Changing a minibinder against a NUDIX domain-containing protein

The target is a NUDIX domain-containing protein from Planctomycetota.

Target sequence: MWTLDHRVRVFVFQFVGPDPRYLLIRQKPRAEWPLGPVIGTVAINEHLDDTVYREVAAETGLRRAERVVDLSEPSKELFGELGLVEWPFAFHVAAGTDKPAEVKPGPMVGEWAWMNFEEAFQRVESRRDREALVRLQLRLAA

Starting binder sequence: MGFDVKEFIELVIIIAEKLKSIFGPNNEKVSKQLDALIKIAKWIIDDSDDDDDEDTKDYLGIIPEVAMDILKEIIKKNQ

The two are predicted to dock like this:
């Protein structure tokens, strides 16, 4: 019998003038862990976009998006009878440029920061997250 | 294979510039996307000159993969 878990990986971003800035977070248990996107488990019978909104709100306090973008490159990992599928998304924080969106980190968030592309690309751990950031940056340029 | 990654990215930049000249005048979104790809590719090569270790080579491989997806999309939309 196969057990398959589904997660979202959400790259939260906003524009500062013409430039996108990406929000990266790290959980408290390990100060040495890299910064990364918002990660959340998809609940039973939950639509992926609902998971995105729920997890971004829980981890960052950000509740409104101009747009949630499906980045279309799911990853799959199998560990014997266990599997993991991760669905990458981008969460464009709803505009409030004269009132910047305030991050209210969730109780398990140890560190968070807004970064430009170059900083975010260097700070994420995995090739897959780096690839997702490149694809997102290129999409935002169009 | 991994030893030629920087040269391969330089080839990708040349190809992207050529595709911009071919498709860019008729498609501003394609032109901007290719400009962004060129900018990122040049930045990654420049950043990697300081360090030629295994992690740097892993970064560099992302550019060819993303470039292939962009080229496929451009071909599909302009057929």
């Amino acid at each position: 019998m196969w057990t398959l878990d589904h997660r979202v990986r959400v790259f939260v971003f906003q524009f500062v003038g013409p430039d996108p800035r990406y929000l990266l977070i790290r959980q408290k248990p390990r100060a040495e862990w890299p910064l990364g996107p918002v990660i959340g488990t998809v609940a039973i019978n939950e639509h992926l976009d609902d998971t995105v909104y729920r997890e971004v709100a829980a981890e960052t306090g950000l509740r409104r998006a101009e747009r949630v973008v499906d980045l279309s490159e799911p990853s799959k990992e199998l560990f014997g009878e266990l599997g993991l599928v991760e669905w990458p998304f981008a969460f464009h924080v709803a505009a409030g440029t004269d009132k910047p969106a305030e991050v209210k980190p969730g109780p398990m968030v140890g560190e968070w920061a807004w970064m430009n592309f170059e900083e975010a690309f260097q700070r994420v751990e995995s090739r897959r997250d780096r690839e997702a950031l490149v694809r997102l940056q290129l999409r935002l340029a169009a | 294979m991994g030893f030629d990654v920087k040269e391969f990215i330089e080839l990708v930049i040349i190809i992207a510039e050529k595709l911009k000249s071919i498709f860019g005048p008729n498609n501003e979104k394609v032109s901007k996307q290719l400009d962004a790809l060129i900018k990122i590719a040049k930045w990654i090569i420049d950043d990697s000159d300081d360090d030629d270790d295994e992690d740097t080579k892993d970064y560099l491989g992302i550019i060819p993969e993303v470039a292939m997806d962009i080229l496929k999309e451009i071909i599909k939309k302009n057929q």

Every structure and binding outcome here comes from computation, not from measurement.

1. Problem: Should the binder changes W43->Y and D69->E, made together, be avoided? Solution: Yes, predicted binding drops sharply. In the starting design, W43 on helix 2 lies against the target's F117, E118, F121 and Q122, while D69 on helix 3 forms a salt bridge with the target's R135. The mutant cannot be placed reliably on the target. Tyrosine may cover too little of the patch, or the longer glutamate may fit poorly, but the pair does not separate these explanations. The starting design remains the incumbent, the best so far.

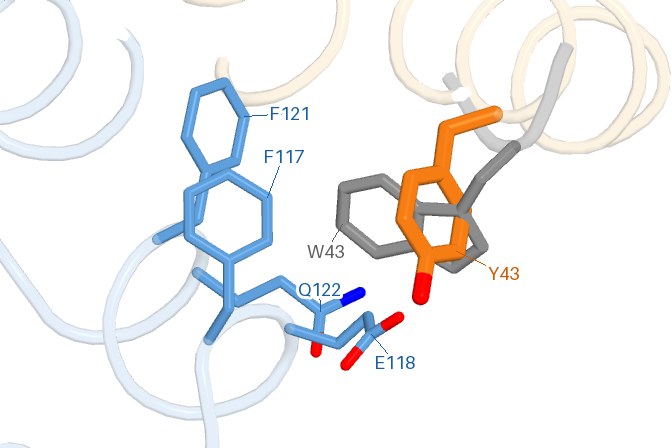
W43->Y laid onto the earlier design's pose, with the old side chain gray, the new one orange, and target residues F117, E118, F121 and Q122 blue. Dashes in these pictures mark polar contacts in a single prediction; the text follows the consensus of the predictions, so the two can differ.

2. Problem: Do I62->L and E65->R leave the binder holding the target better or worse than the incumbent? Solution: Far worse, by prediction. On helix 3, I62 nestles among the target's F121, R127, R130 and E131, and E65 pairs with that same R127. No dependable bound arrangement emerges after the changes. Arginine would turn an attraction to R127 into a repulsion, a plausible cause, although leucine's different branching may also matter.

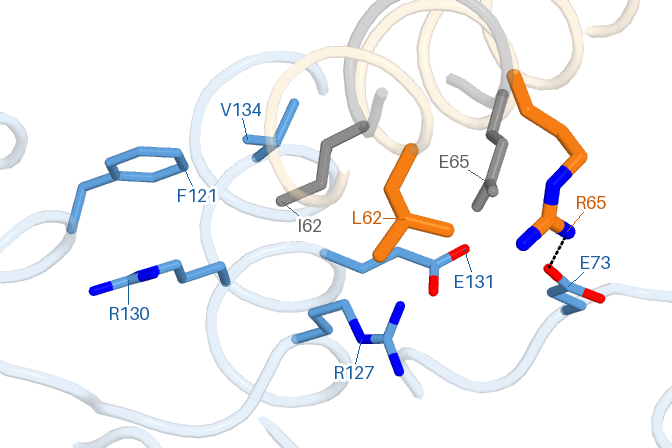
I62->L and E65->R, with target residues including F121, R127, R130 and E131.

3. Problem: How would W43->N alter the binder's engagement with the target? Solution: It greatly weakens modelled engagement, and the binder's position becomes uncertain. Small, polar asparagine cannot reproduce the broad face that tryptophan offers the target's F117 and F121. This change stands alone, so it suggests that covering those aromatic rings is important to the interface.

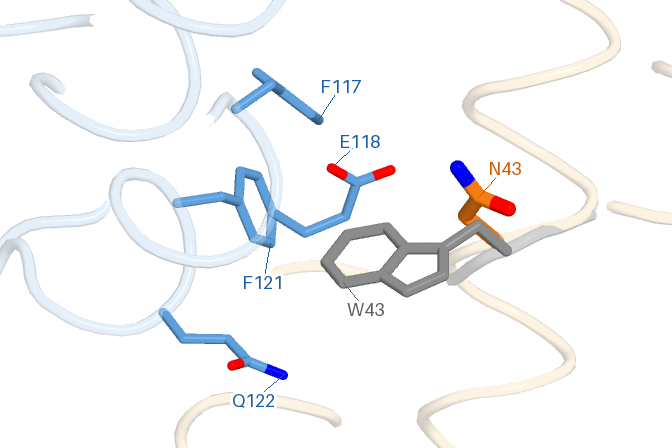
W43->N laid onto the earlier design's pose, beside target residues F117, E118, F121 and Q122.

4. Problem: Does combining W43->Y with I62->L disrupt association with the target? Solution: Yes, predicted association is severely disrupted. Both original side chains touch the target's F121, from different helices, and the mutant has no trustworthy placement. The changes look conservative, but together they may spoil the fit around that ring. Neither has been tried alone, so neither can take the blame.

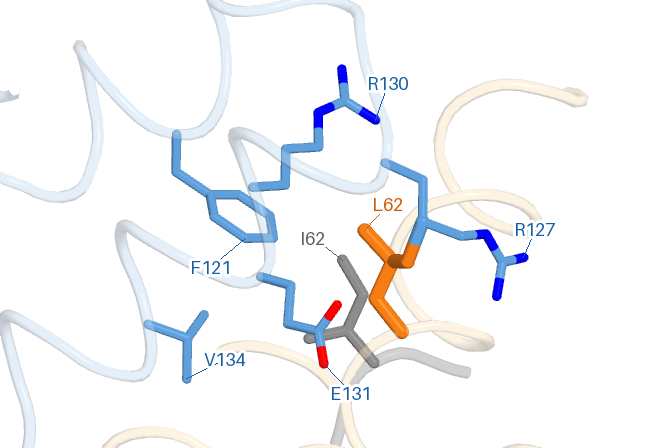
I62->L, with target residues F121, R127, R130, E131 and V134.

5. Problem: Does L37->M compromise binding relative to the incumbent? Solution: Yes, computed binding suffers heavily. L37 on helix 2 rests against the target's L138, whereas the methionine version finds no convincing seat on the target. Both side chains are hydrophobic, so the likely lesson concerns shape: a flexible, unbranched chain may not fill the space as leucine does.

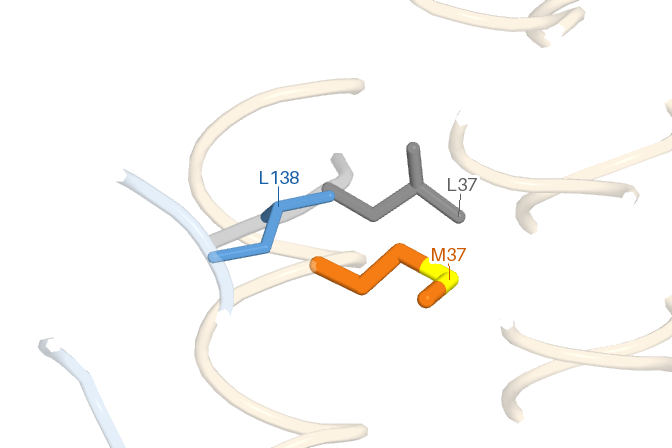
L37->M beside target residue L138.

6. Problem: Should the combination of L37->V and G61->E be avoided? Solution: Yes, expected binding falls steeply. In the incumbent, L37 meets the target's L138, and the backbone of G61 on helix 3 hydrogen bonds to the target's R127. The mutant's placement is too uncertain to show what replaces these contacts. Valine is shorter than leucine and less suited to a helix, while glutamate adds bulk and charge, and either could be responsible.

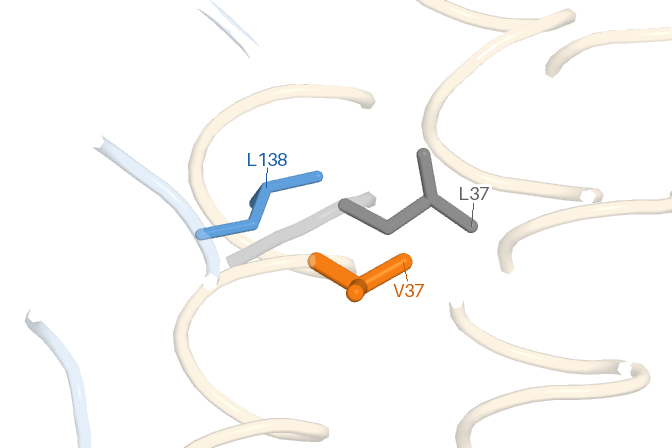
L37->V beside target residue L138.

7. Problem: Tell me whether G61->S leaves binding better or worse than in the incumbent. Solution: Much better, the prediction says. Glycine reaches the target's R127 only through its backbone, while serine hydrogen bonds to it and brings a small hydroxyl well suited to arginine. Serine may also steady the helix. Elsewhere, the binder's Q33 now meets the target's L138, and the target's F121 gains the binder's I63 as a partner while losing I44, so the benefit may include a resettling of the interface. This mutant becomes the incumbent.

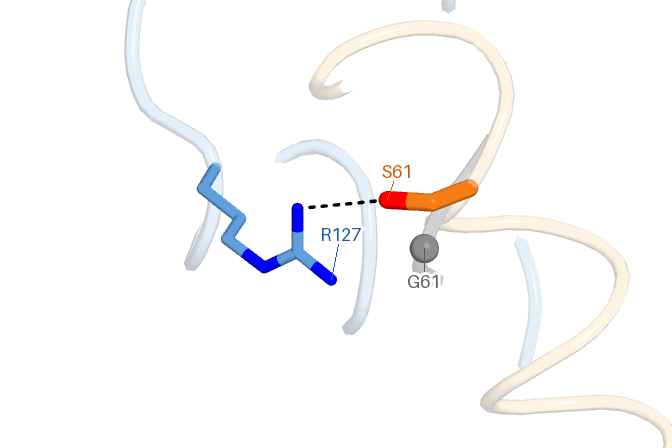
G61->S beside target residue R127.

8. Problem: What does L37->T do to engagement with the target? Solution: Predicted engagement becomes far weaker. L37 only grazes the target's L138 in the new incumbent, yet with threonine no reliable complex is found. So light a contact hardly explains the loss. Perhaps leucine supports the packing of the binder's own helices, which a shorter, polar side chain would do poorly.

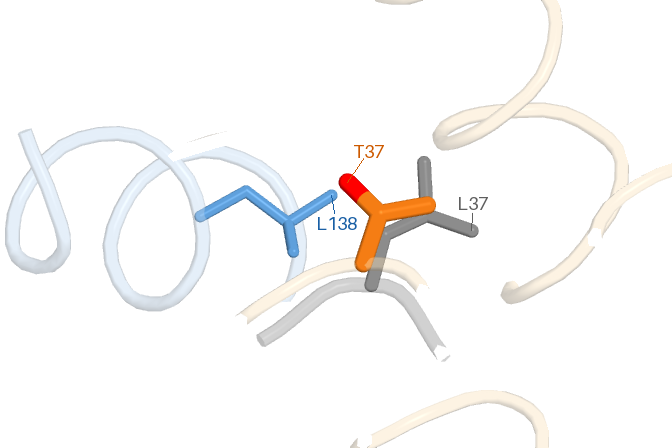
L37->T beside target residue L138.

9. Problem: Do Q33->I and E65->D disrupt the binder's association with the target? Solution: No, they are predicted to promote it. Q33 on helix 2 touches the target's L138 and hydrogen bonds to its backbone, whereas isoleucine makes a nonpolar contact with the target's A142. At binder position 65, aspartate keeps the salt bridge to the target's R127 and no longer sits close to the target's negatively charged E131. Hydrophobic contact and reduced repulsion may each help, though their shares are unknown. Both changes join S61 in the incumbent.

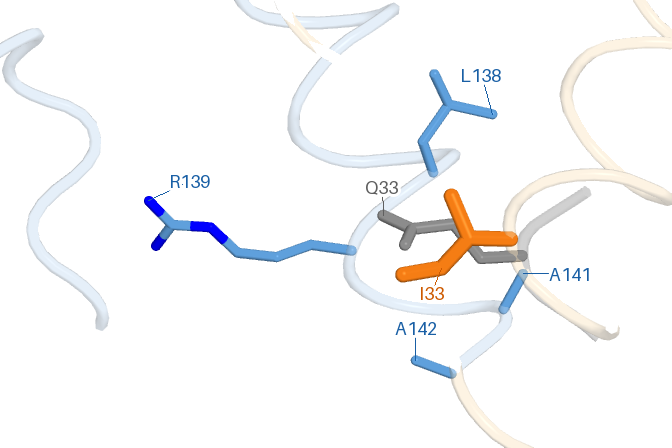
Q33->I, with target residues L138, R139, A141 and A142.

10. Problem: Is binding compromised by K32->N? Solution: No, modelled binding roughly matches the incumbent's. Lysine at this helix 2 position only brushes the target's A141 and A142, and asparagine does the same. Neither length nor positive charge seems to count for much at this edge of the interface. With no clear gain, the incumbent keeps K32.

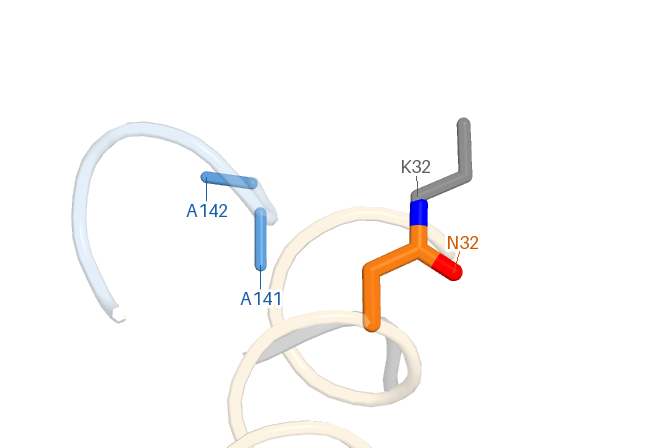
K32->N beside target residues A141 and A142.

11. Problem: Should V66->A be avoided? Solution: Yes, predicted binding drops a long way. V66 on helix 3 sits against the target's E131, V134 and R135, and the alanine mutant has no well-defined position on the target. Valine's methyl groups suit V134 and the nonpolar stems of its charged neighbours, so trimming them probably leaves a gap.

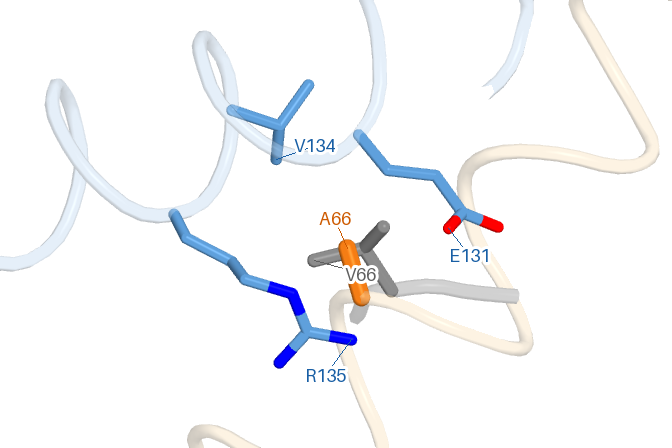
V66->A, with target residues E131, V134 and R135.

12. Problem: With I33, S61 and D65 now in the binder, does L37->M leave binding better or worse? Solution: Far worse again in the computation. Leucine makes only glancing contact with the target's L138, but methionine once more leaves the complex unresolved. The gains elsewhere do not rescue this change, which fits the idea that leucine's shape helps hold the binder together.

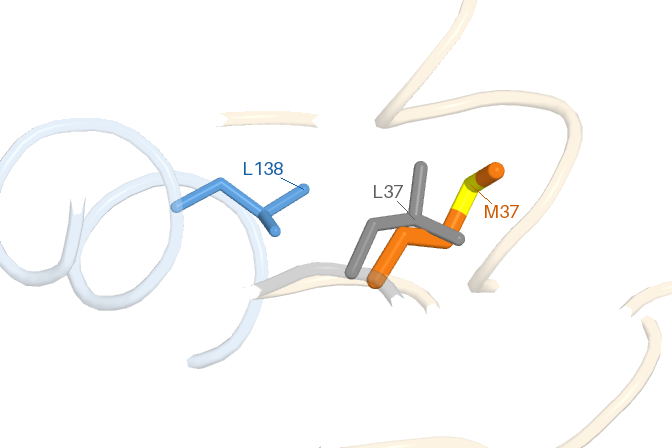
L37->M beside target residue L138.

13. Problem: How would W43->F affect engagement with the target? Solution: It weakens predicted engagement. Phenylalanine still meets the target's F117, E118, F121 and Q122. The binder's L37, I40 and D47 gain packing against the target's L138, V134 and Q122 respectively, but its I63 loses the target's F121. An aromatic ring seems to preserve more than asparagine does, although the larger tryptophan probably fills the patch better. W43 stays.

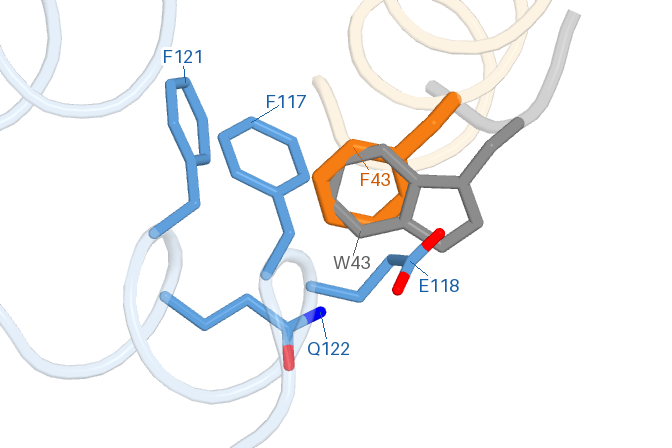
W43->F, with target residues F117, E118, F121 and Q122.

14. Problem: Does pairing K32->N with A36->M disrupt association? Solution: Yes, computed association is weaker. Binder position 32 remains at the fringe. A36 on helix 2 scarcely reaches the target's L138 and A141, while methionine presses against both and against Q137. The binder's L37 also gains contact with L138, but its K29 and I63 lose the target's A142 and F121 respectively. Since K32->N alone is about neutral, methionine is the likelier cause, perhaps because its bulk shifts the binder. Neither change is kept.

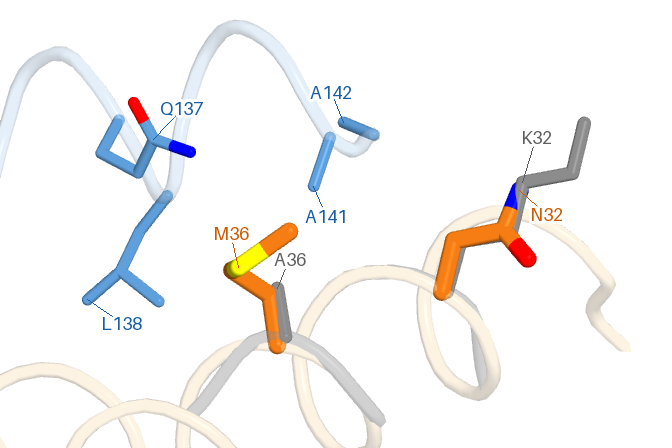
A36->M and K32->N, with target residues Q137, L138, A141 and A142.

15. Problem: Do D58->E and Y59->F compromise binding relative to the incumbent? Solution: Yes, the predicted loss is large. On helix 3, position 58 keeps its backbone hydrogen bond with the target's R127. Y59 lies against the target's F121 and R130, whereas phenylalanine retains only F121. Tyrosine's hydroxyl end may therefore matter beside the arginine, but the visible difference is small for such a loss, and the glutamate cannot be cleared.

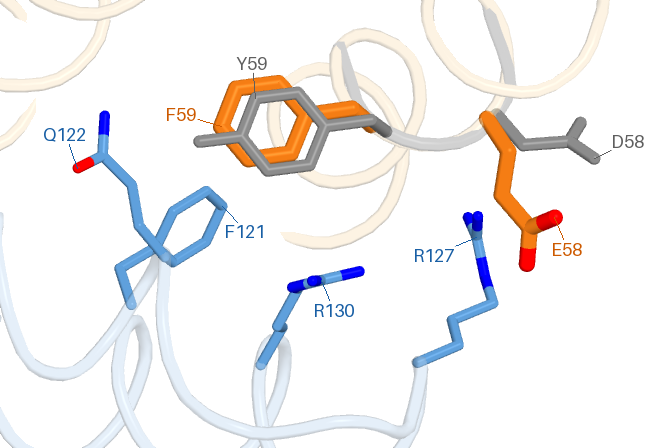
Y59->F and D58->E, with target residues F121, Q122, R127 and R130.

16. Problem: Should K29->S be avoided? Solution: Not necessarily, as it is predicted to be about neutral. K29 on helix 2 leans on the target's A142, which the shorter serine hardly reaches. That contact, at the very end of the target sequence, apparently contributes little. The incumbent keeps its lysine.

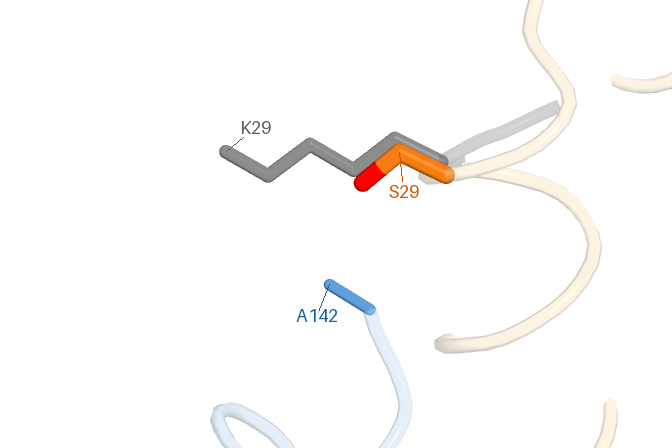
K29->S beside target residue A142.

17. Problem: Tell me whether A36->V makes binding better or worse. Solution: Much worse, as modelled. Valine turns alanine's faint touch on the target's L138 and A141 into real packing, but the binder's I40 loses L138 and its I63 loses the target's F121. As with methionine, a larger side chain gains contact locally while contact is lost elsewhere. Alanine may be favored because it lets helix 2 lie close to the target.

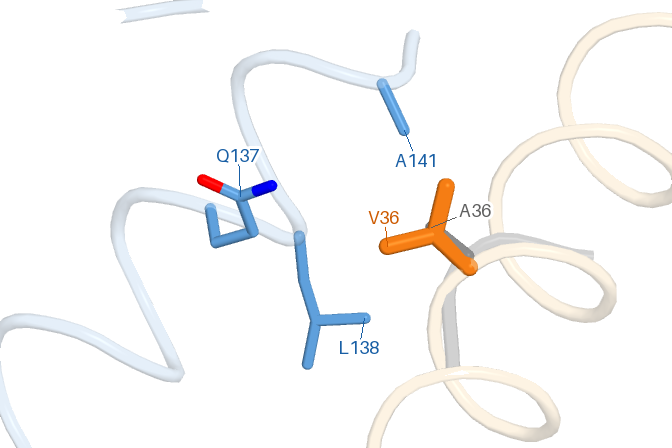
A36->V, with target residues Q137, L138 and A141.

18. Problem: How would A36->Q together with I40->V alter engagement? Solution: Expected engagement weakens greatly. In the incumbent, A36 lies lightly by the target's L138 and A141, and I40, a helical turn along, fits against the target's F117, Q137 and L138. The mutant yields no credible bound position. Glutamine may crowd a tight spot, and valine may fall short of isoleucine's partners, but their effects cannot be told apart.

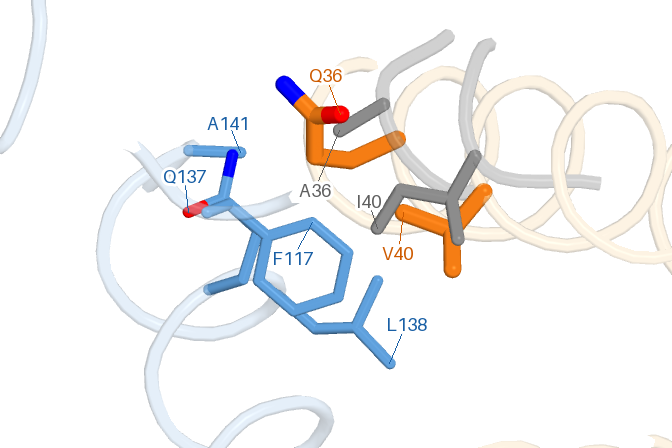
I40->V and A36->Q, with target residues F117, Q137, L138 and A141.

19. Problem: Does I63->T disrupt the binder's association with the target? Solution: Yes, predicted association is badly disrupted. I63 on helix 3 touches the target's F121, and with threonine the binder can no longer be placed with confidence. A smaller side chain bearing a hydroxyl is probably a poor partner for that ring, and it may also loosen the binder's own packing. I63 stays.

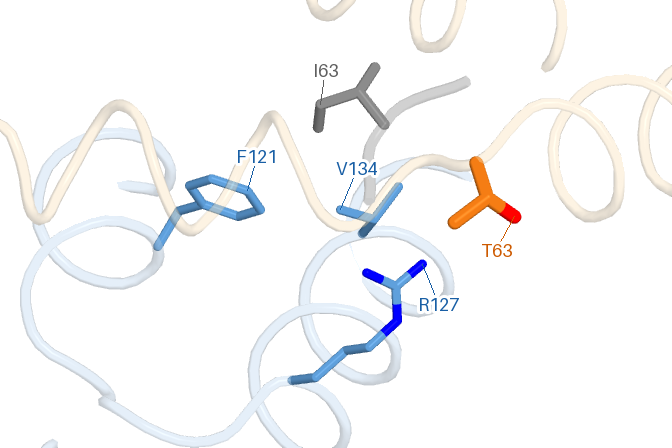
I63->T laid onto the earlier design's pose, beside target residues F121, R127 and V134.

The best design overall is mutant 9, which carries G61->S, Q33->I and E65->D. It is predicted to bind far better than the starting design, and its interface is modelled with confidence.

Final binder sequence: MGFDVKEFIELVIIIAEKLKSIFGPNNEKVSKILDALIKIAKWIIDDSDDDDDEDTKDYLSIIPDVAMDILKEIIKKNQ

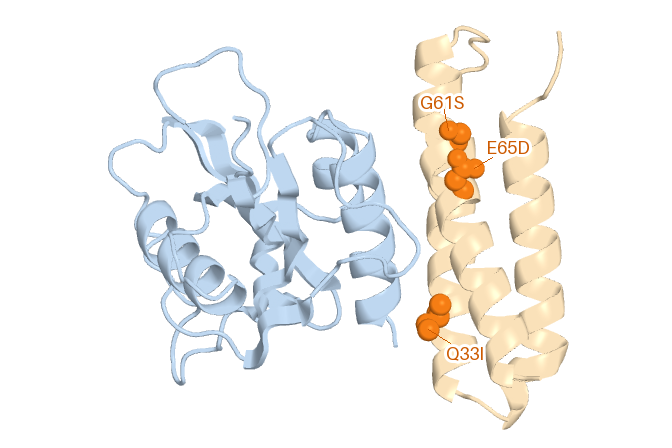
The whole final complex, with the target pale blue, the binder pale orange, and the side chains that differ from the start as orange spheres.

What does this target want from a binder? The predictions favor closely fitted hydrophobic side chains over the target's F117, F121, V134 and L138. The binder supplies them with I40 and the large aromatic W43 on helix 2, and Y59, I62, I63 and V66 on helix 3. Single changes support W43, I63 and V66, while the case for the others rests on contacts and paired changes. Leucine is favored at binder position 37 despite its light contact, and a small alanine at 36.

Around that core, the predictions favor polar partners for the target's R127: serine at binder position 61 and a short acid at 65, the latter tested only together with isoleucine at 33. The binder's D47 and D69 meet the target's Q122 and R135, though neither is tested alone, and binder positions 29 and 32 tolerate the small polar replacements tried. The predictions argue against shrinking the core side chains or making them polar, adding bulk at 36, replacing leucine at 37 and, more tentatively, putting a positive charge at 65.